User: My target is an SRPBCC family protein from Candidatus Rokubacteria bacterium: MPPLSHCVTAECAVPARRAYAFLADGLEVGRWALGSFAASKVGRNLFRGRSLFDGTDVLYRPVGDAARLIVDYHVGTKPQALAPRVMARVVPGEATGRDKGSCLVTLVAWRDASMSEARWERLVACHEVEIRLVQALLAEGKGP

My starting design is a nanobody: EVQLVESGGGLVQAGGSLRLSCVASGITDRLYVQAWYRQPPGNERDWVATIMQGIIFDADSVKGRFTVSRDNAKNTLYLQMNSLEPEDTATYYCWDFRNQIWGQGTLVTVSS

The predicted pose of the binder on its target:
Amino acid sequence: MPPLSHCVTAECAVPARRAYAFLADGLEVGRWALGSFAASKVGRNLFRGRSLFDGTDVLYRPVGDAARLIVDYHVGTKPQALAPRVMARVVPGEATGRDKGSCLVTLVAWRDASMSEARWERLVACHEVEIRLVQALLAEGKGP
Amino acid sequence: EVQLVESGGGLVQAGGSLRLSCVASGITDRLYVQAWYRQPPGNERDWVATIMQGIIFDADSVKGRFTVSRDNAKNTLYLQMNSLEPEDTATYYCWDFRNQIWGQGTLVTVSS
Repeated sequence: MPPLSHCVTAECAVPARRAYAFLADGLEVGRWALGSFAASKVGRNLFRGRSLFDGTDVLYRPVGDAARLIVDYHVGTKPQALAPRVMARVVPGEATGRDKGSCLVTLVAWRDASMSEARWERLVACHEVEIRLVQALLAEGKGP
Repeated sequence: EVQLVESGGGLVQAGGSLRLSCVASGITDRLYVQAWYRQPPGNERDWVATIMQGIIFDADSVKGRFTVSRDNAKNTLYLQMNSLEPEDTATYYCWDFRNQIWGQGTLVTVSS
């Protein structure tokens, strides 16, 4: 696996638009993103979460494209310096020969050049768990 | 209903050891993301350690002294605390990320 990015996918038993809406909802991010628990809204499409790993605040802005079923997560510690280091992409089930009541959800992270190997390995491990959390939470909820 | 109940806190002398337990009830999914936090008197809750599907991360302040583990059959999270110091005095809480709930806490007091 290249050290520049990490990509993980799960099949979710909900329609693609419901998965997108869940992923685009900044408060719902706190239910699956391990670096952003206890999420609260702190500005226009700006959210604060707390890292499960050091208790520090993380800011994020989910920038959704409903037509493409993509959410770019701009993340950082200062509102003026958020960077698009994480993305969620949803693919409708029927686009890959699956049930249209299902979808594929992919989480992507791009490694910041300053990130230590240990911190990158933690992020990778977190994404592997987070994709399963997304899958489970979607299965438990009710959607449109 | 999911509940978390911590136990095992108490008074201990510096250099001593304690083992905390957190018993979870109402969890039916095998996907576990759970953590220990502590709240020193008059302070905010501080992260201590996380266990997620067998992977462990812990805070630098407790590294080498505290060990988190889980007994899946008993649905119980543990924190083994060794070489305790007065600055470890806090109420210790377990957190279940999946259900977004805290336990009630168990007080640990470390005397000099």

How does it sit on the target?

Model: Every structure and outcome here comes from prediction, not from measured binding. Numbering is sequential along each chain, with no antibody scheme.

The binder's CDR3 sets F97 among target R31, W32, A33, L34, F37 and L133, while R98 forms a salt bridge with target E140. In CDR2, M52 rests on target A125 and C126, and F57 on target F53 and R122. Binder Y37, W47 and T50 cover the target loop around L52. In CDR1, L31 meets target R132 and L133, and D29 lies near the like charge of target E140.

User: What happens with M52->F/F97->Y/R98->F in the binder?

Model: This variant scores far below the start. It alters the side chain on target A125 and C126, adds a hydroxyl near target L34 and removes the charge paired with target E140. No reliable pose emerges, so the cause stays open.

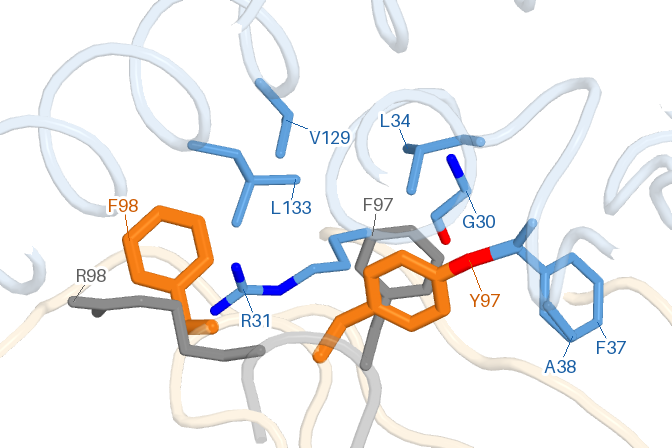
F97->Y/R98->F near target L34, F37 and L133, with old side chains gray, new ones orange and target residues blue. The close-ups each come from a single predicted structure, whose polar contacts are dashed; the discussion ignores those that don't recur across predictions.

User: And T50->W/F97->V?

Model: That is a large predicted loss. Tryptophan may crowd target L52 and F53, where threonine fits, and valine may underfill the ring's site, but the model cannot place this binder with confidence.

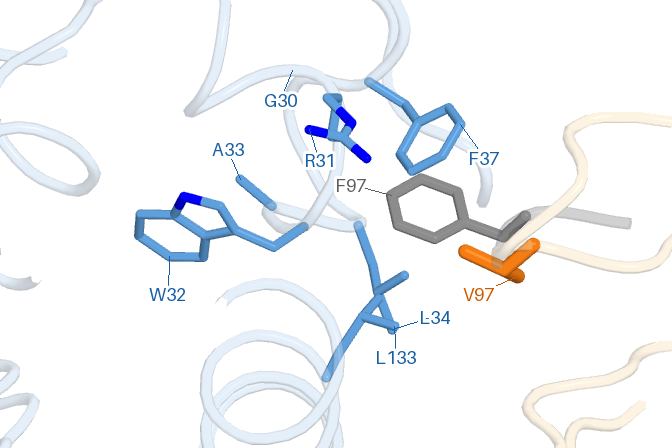
F97->V beside target W32, L34 and F37.

User: What about M52->L/Q53->V/F97->A?

Model: By the model, it is much less likely to bind. The original binder Q53 only grazes target V129 and R132, whereas F97 is well surrounded. That makes the alanine a suspect, though there is no dependable pose to check.

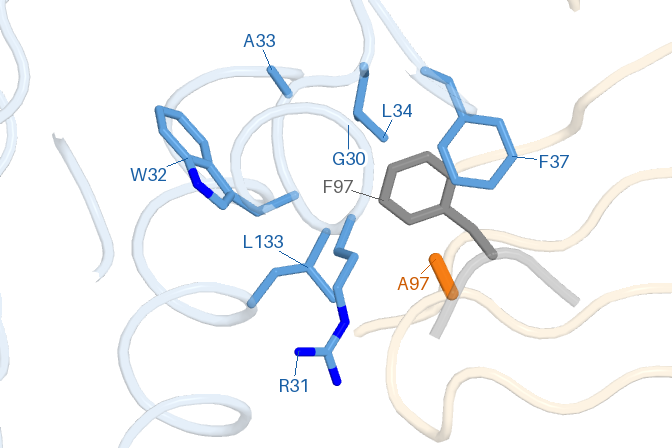
F97->A with target R31, L34 and L133.

User: How does F57->Q/F97->V fare?

Model: Predicted binding is weaker, so the start remains the working design. Binder Q57 touches target R122 and A125 but gives up aromatic F53. Binder V97 meets only target L52, and binder Y37 leaves target F37. Losing either ring could account for the result.

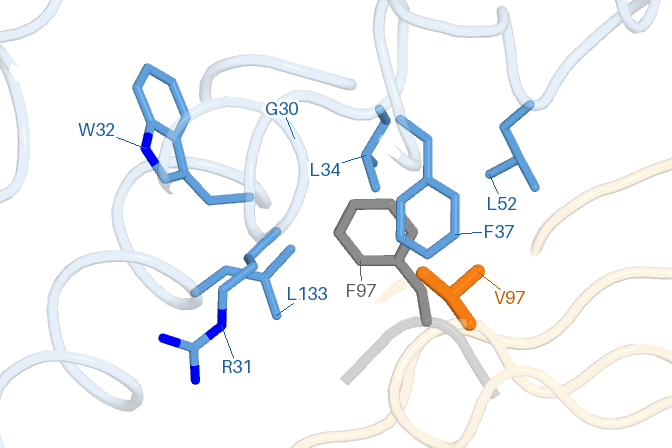
F97->V near target L34, F37 and L52.

User: What does F97->H/R98->F do?

Model: It brings a predicted gain and becomes the working design. Binder H97 keeps a ring against target L34, reaches target L52 and hydrogen-bonds to the backbone of target G30 and R31, which a phenylalanine side chain cannot do. Binder F98 trades the salt bridge for a nonpolar helix face, target L133, A136 and L137. Both changes look chemically suitable, but their contributions cannot be separated.

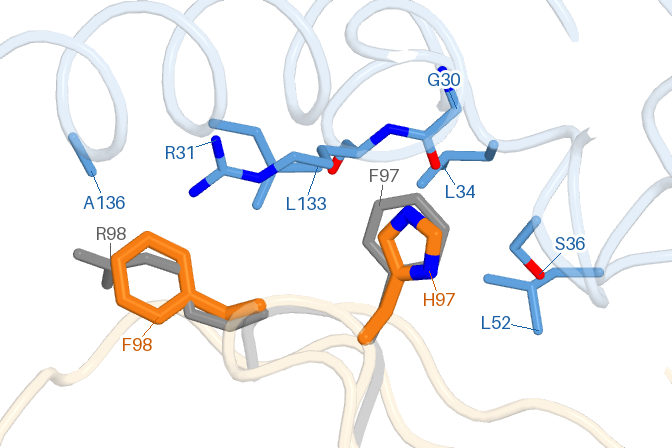
F97->H/R98->F with target G30, R31, L133 and A136.

User: From there, what about M52->V?

Model: It scores above the working design and is carried forward. The methionine lies across target F53, A125, C126 and V129; valine keeps C126 and V129 and adds target L34. Nearby, binder Q53 reaches target V129, binder I55 reaches target A125, and binder I56 makes a backbone hydrogen bond to target R122. The shorter side chain seems to let CDR2 settle against the helix, outweighing the hydrogen bond binder W47 loses to target L52.

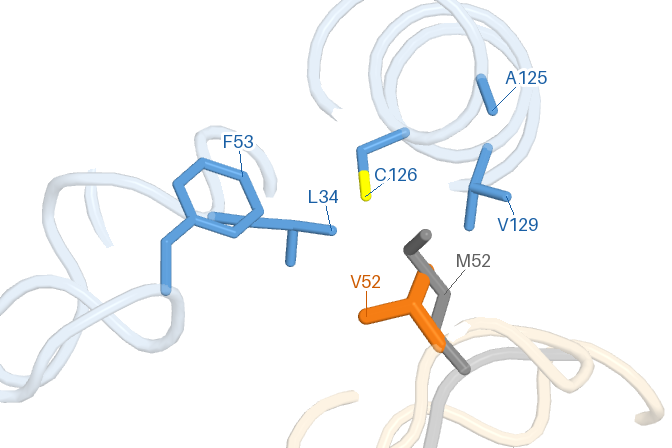
M52->V among target L34, C126 and V129.

User: And L31->I/F98->L?

Model: This is a predicted loss. Binder I31 keeps leucine's contacts with target R132 and L133, while binder L98 holds target L133 and L137 but misses A136. The phenyl ring probably covers that helix face better.

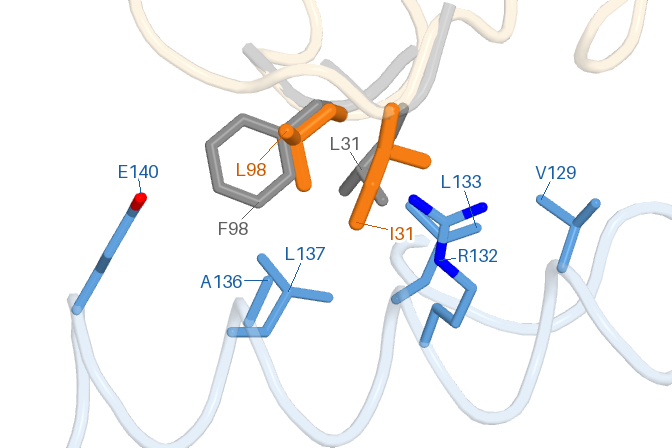
L31->I/F98->L along target R132, L133, A136 and L137.

User: Does V33->I matter?

Model: It scores about level, and the working design keeps valine. Isoleucine retains target L34 and also touches target V129, so the extra carbon appears to fit without adding anything useful.

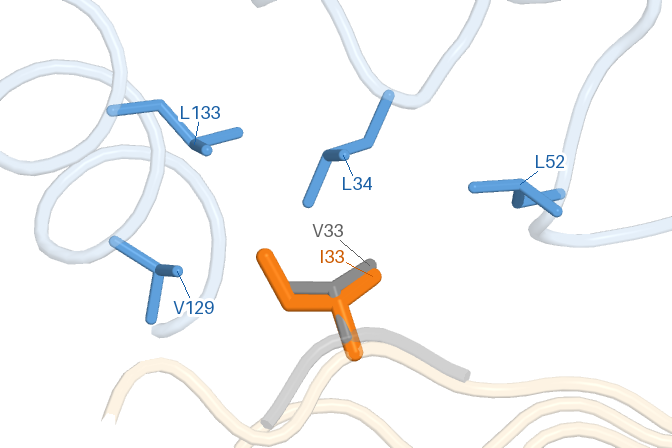
V33->I beside target L34 and V129.

User: What about Q53->V/F57->D/F98->L?

Model: Predicted binding is far weaker, with no trustworthy pose. In the working design, binder F57 lies on target F53, R122 and C126. Aspartate would put a small, charged group there, plausibly a poor trade even beside an arginine, though the other changes may contribute.

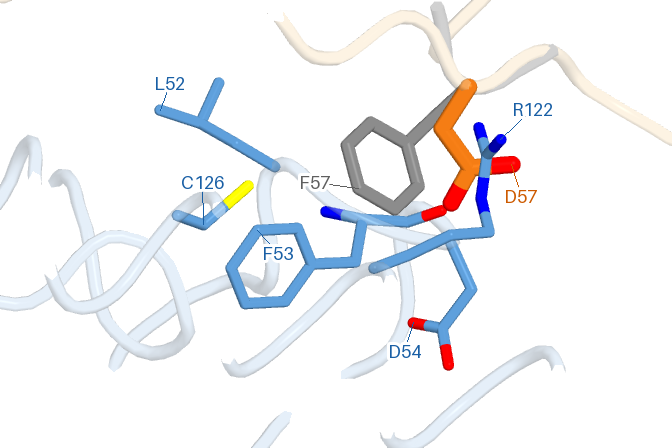
F57->D, with the variant laid onto the earlier design's pose, near target F53, D54 and R122.

User: How about Y32->F/I55->T/H97->E?

Model: The variant scores far below the working design. Binder E97 loses the hydrogen bonds to target G30 and R31 and keeps only target L34, while binder T55 leaves target R122 and A125. Binder F32 takes over target R132 and L133 from binder L31. A new salt bridge between binder R30 and target E140 apparently cannot compensate.

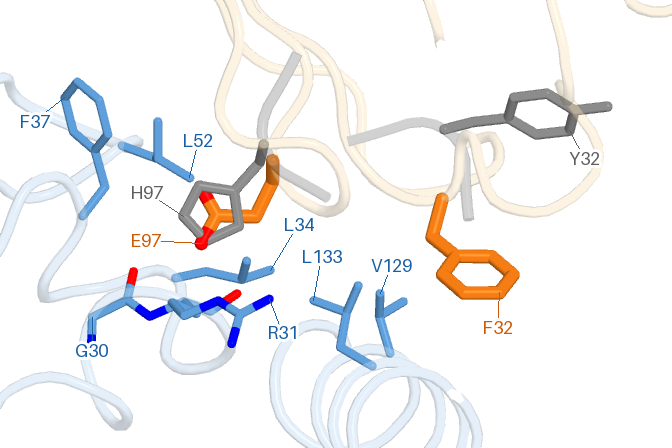
Y32->F/H97->E with target G30, R31, L34 and L133.

User: And Q53->E/H97->E?

Model: That is a large predicted loss too. Binder E53 stays on target V129 and gains a salt bridge to target R132, but binder E97 again lacks the backbone hydrogen bonds and touches only target F37. The shared H97->E is the likely cause: a carboxylate cannot donate hydrogen bonds and is costly to bury among nonpolar groups.

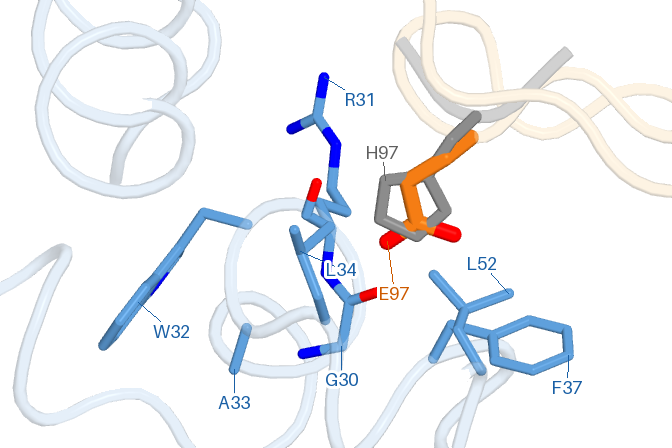
H97->E near target G30, R31 and F37.

User: What comes of T50->A/I55->A?

Model: The model makes it much less likely to bind. Binder A50 lacks the hydroxyl that bonds to the backbone of target L52, and binder A55 no longer reaches target R122 or A125. The hydrogen bond between binder I56 and target R122 also disappears. Trimming both side chains seems to loosen CDR2.

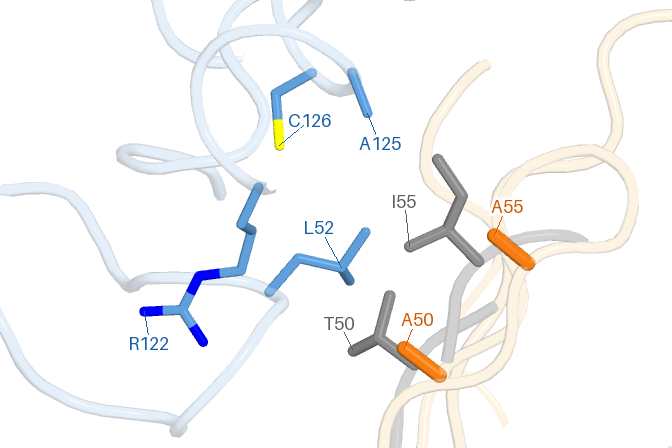
T50->A/I55->A beside target L52, R122 and A125.

User: What about V52->K/F57->T?

Model: It scores far lower, and its placement is uncertain. Lysine would bring a charge to nonpolar target L34, C126 and V129, and threonine would remove the ring from target F53 and R122. Either could disrupt the fit.

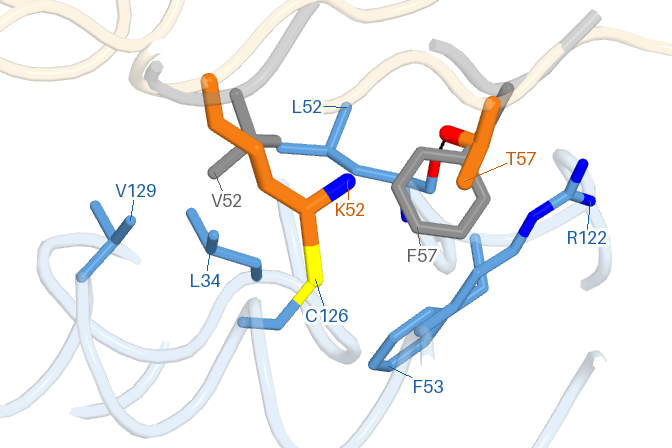
V52->K/F57->T with target L34, F53, R122 and V129.

User: And L31->I/Q53->E?

Model: Predicted binding is stronger, and both changes join the working design. Binder E53 keeps target V129 and pairs with target R132, while binder I31 still contacts target R132 and L133. Binder I55 also gains target C126. The salt bridge is a plausible explanation, though not isolated. Both changes also appear in losing variants, which strengthens the suspicion on their partners there, F98->L and H97->E.

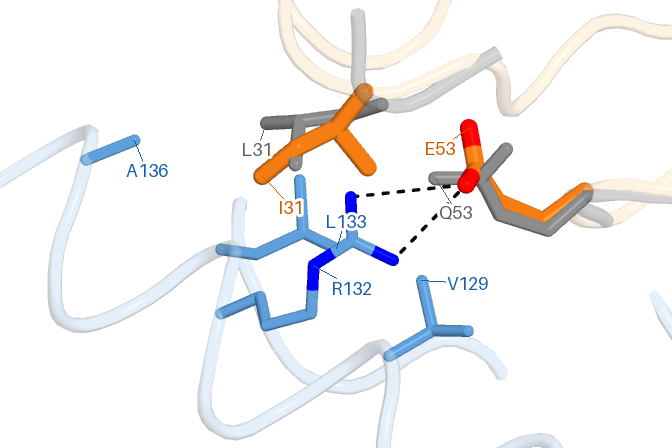
L31->I/Q53->E near target V129, R132 and L133.

User: How does I31->L/A35->D compare?

Model: It gives a large predicted loss. Binder L31 keeps target R132 but not L133. Binder A35 only brushes target L52, and D35 only brushes target F37, yet binder T50 loses its hydrogen bond and binder W47 and V52 lose some packing. Since leucine serves in earlier working designs, the likelier problem is a charge tucked beneath the binding surface.

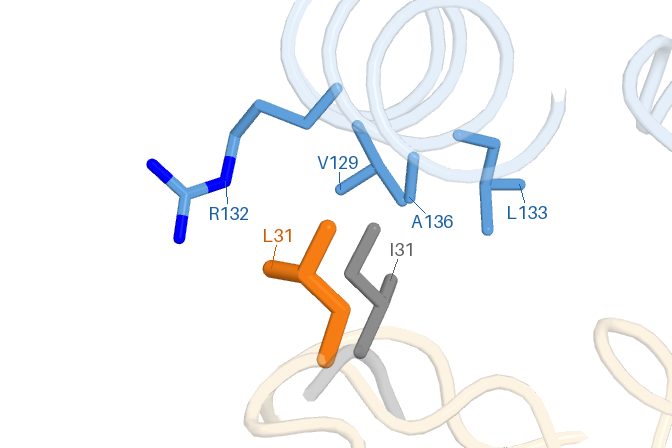
I31->L beside target R132 and L133.

User: What does F57->I do alone?

Model: Predicted binding is much weaker. Isoleucine still meets target F53 and R122 but not C126. Binder I55 also loses target C126, and binder I56 its hydrogen bond to target R122. Being hydrophobic appears insufficient here; the flat ring may brace the neighbouring stretch of CDR2.

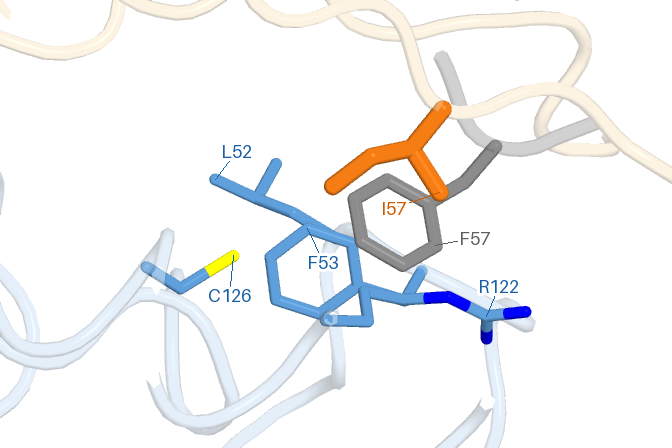
F57->I among target F53, R122 and C126.

User: And A35->L/V52->F/Q100->W?

Model: This variant is far less likely to bind, by the model. Binder L35 now presses on target L52, and binder W100 adds target G30 to R31. However, binder F52 keeps only target V129, binder I56 loses its hydrogen bond, and binder H97 leaves target L34. The added bulk probably props the surfaces apart, with no single change isolated.

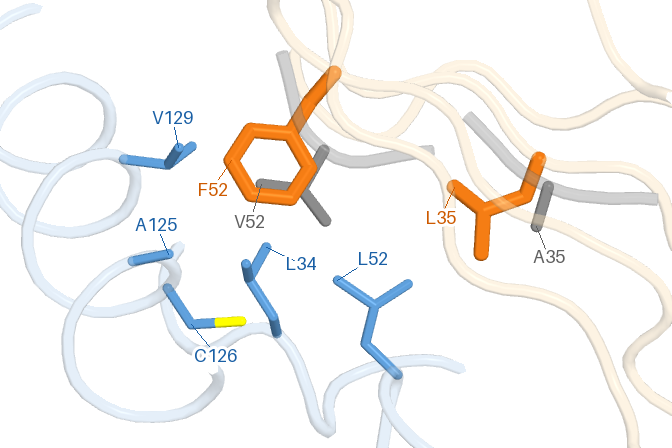
A35->L/V52->F near target L34, L52, C126 and V129.

User: What about D29->H/Q34->N/N99->S?

Model: It scores above the working design and replaces it. None of these binder positions steadily touches the target before or after, and binder E53 loses its packing against target V129, so the contacts do not explain the gain.

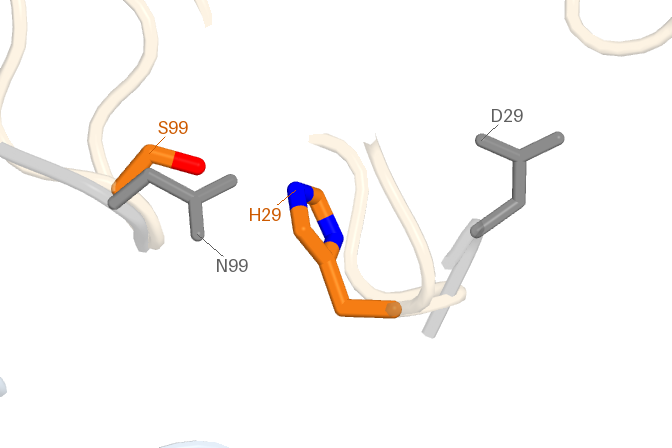
D29->H/N99->S, with no target residue close enough to be drawn.

User: Which design is best overall?

Model: That variant, which carries D29->H/L31->I/Q34->N/M52->V/Q53->E/F97->H/R98->F/N99->S. It scores far above the start, and its interface is predicted with confidence.

Its sequence is: EVQLVESGGGLVQAGGSLRLSCVASGITHRIYVNAWYRQPPGNERDWVATIVEGIIFDADSVKGRFTVSRDNAKNTLYLQMNSLEPEDTATYYCWDHFSQIWGQGTLVTVSS

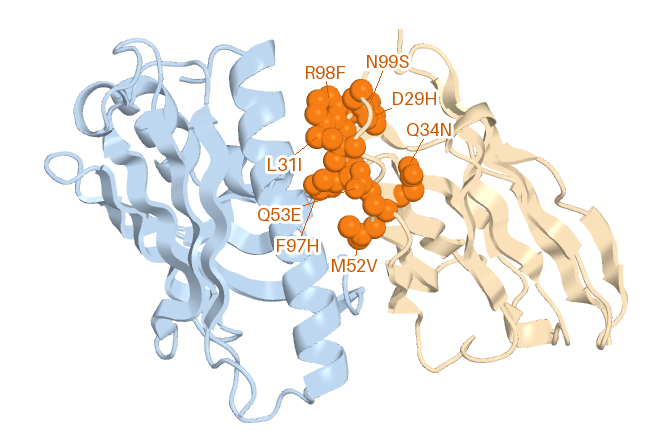
The whole final complex, with the target pale blue, the binder pale orange and side chains that differ from the start as orange spheres.

User: What does this target want from a binder?

Model: The predictions favor closely fitted nonpolar contact, secured by backbone hydrogen bonds. In CDR3, that means H97, a ring able to bond to target G30 and R31, together with aromatic F98 across target L133, A136 and L137.

In CDR2, the clearest evidence supports compact V52 against target L34, C126 and V129, and aromatic F57 against target F53, R122 and C126. Combined changes also suggest a hydroxyl at binder position 50 for the backbone of target L52, a sizeable aliphatic group at binder position 55, and an acid at binder position 53 facing target R132. Binder I31 and V33 add aliphatic packing, while binder Y37, W47 and W95 supply aromatic contacts that no variant tests.

The predictions argue against giving up the rings at binder positions 57 and 97 and, less directly, against an acid at 35 or 97, bulk or charge at 52, and shorter side chains at 50 and 55.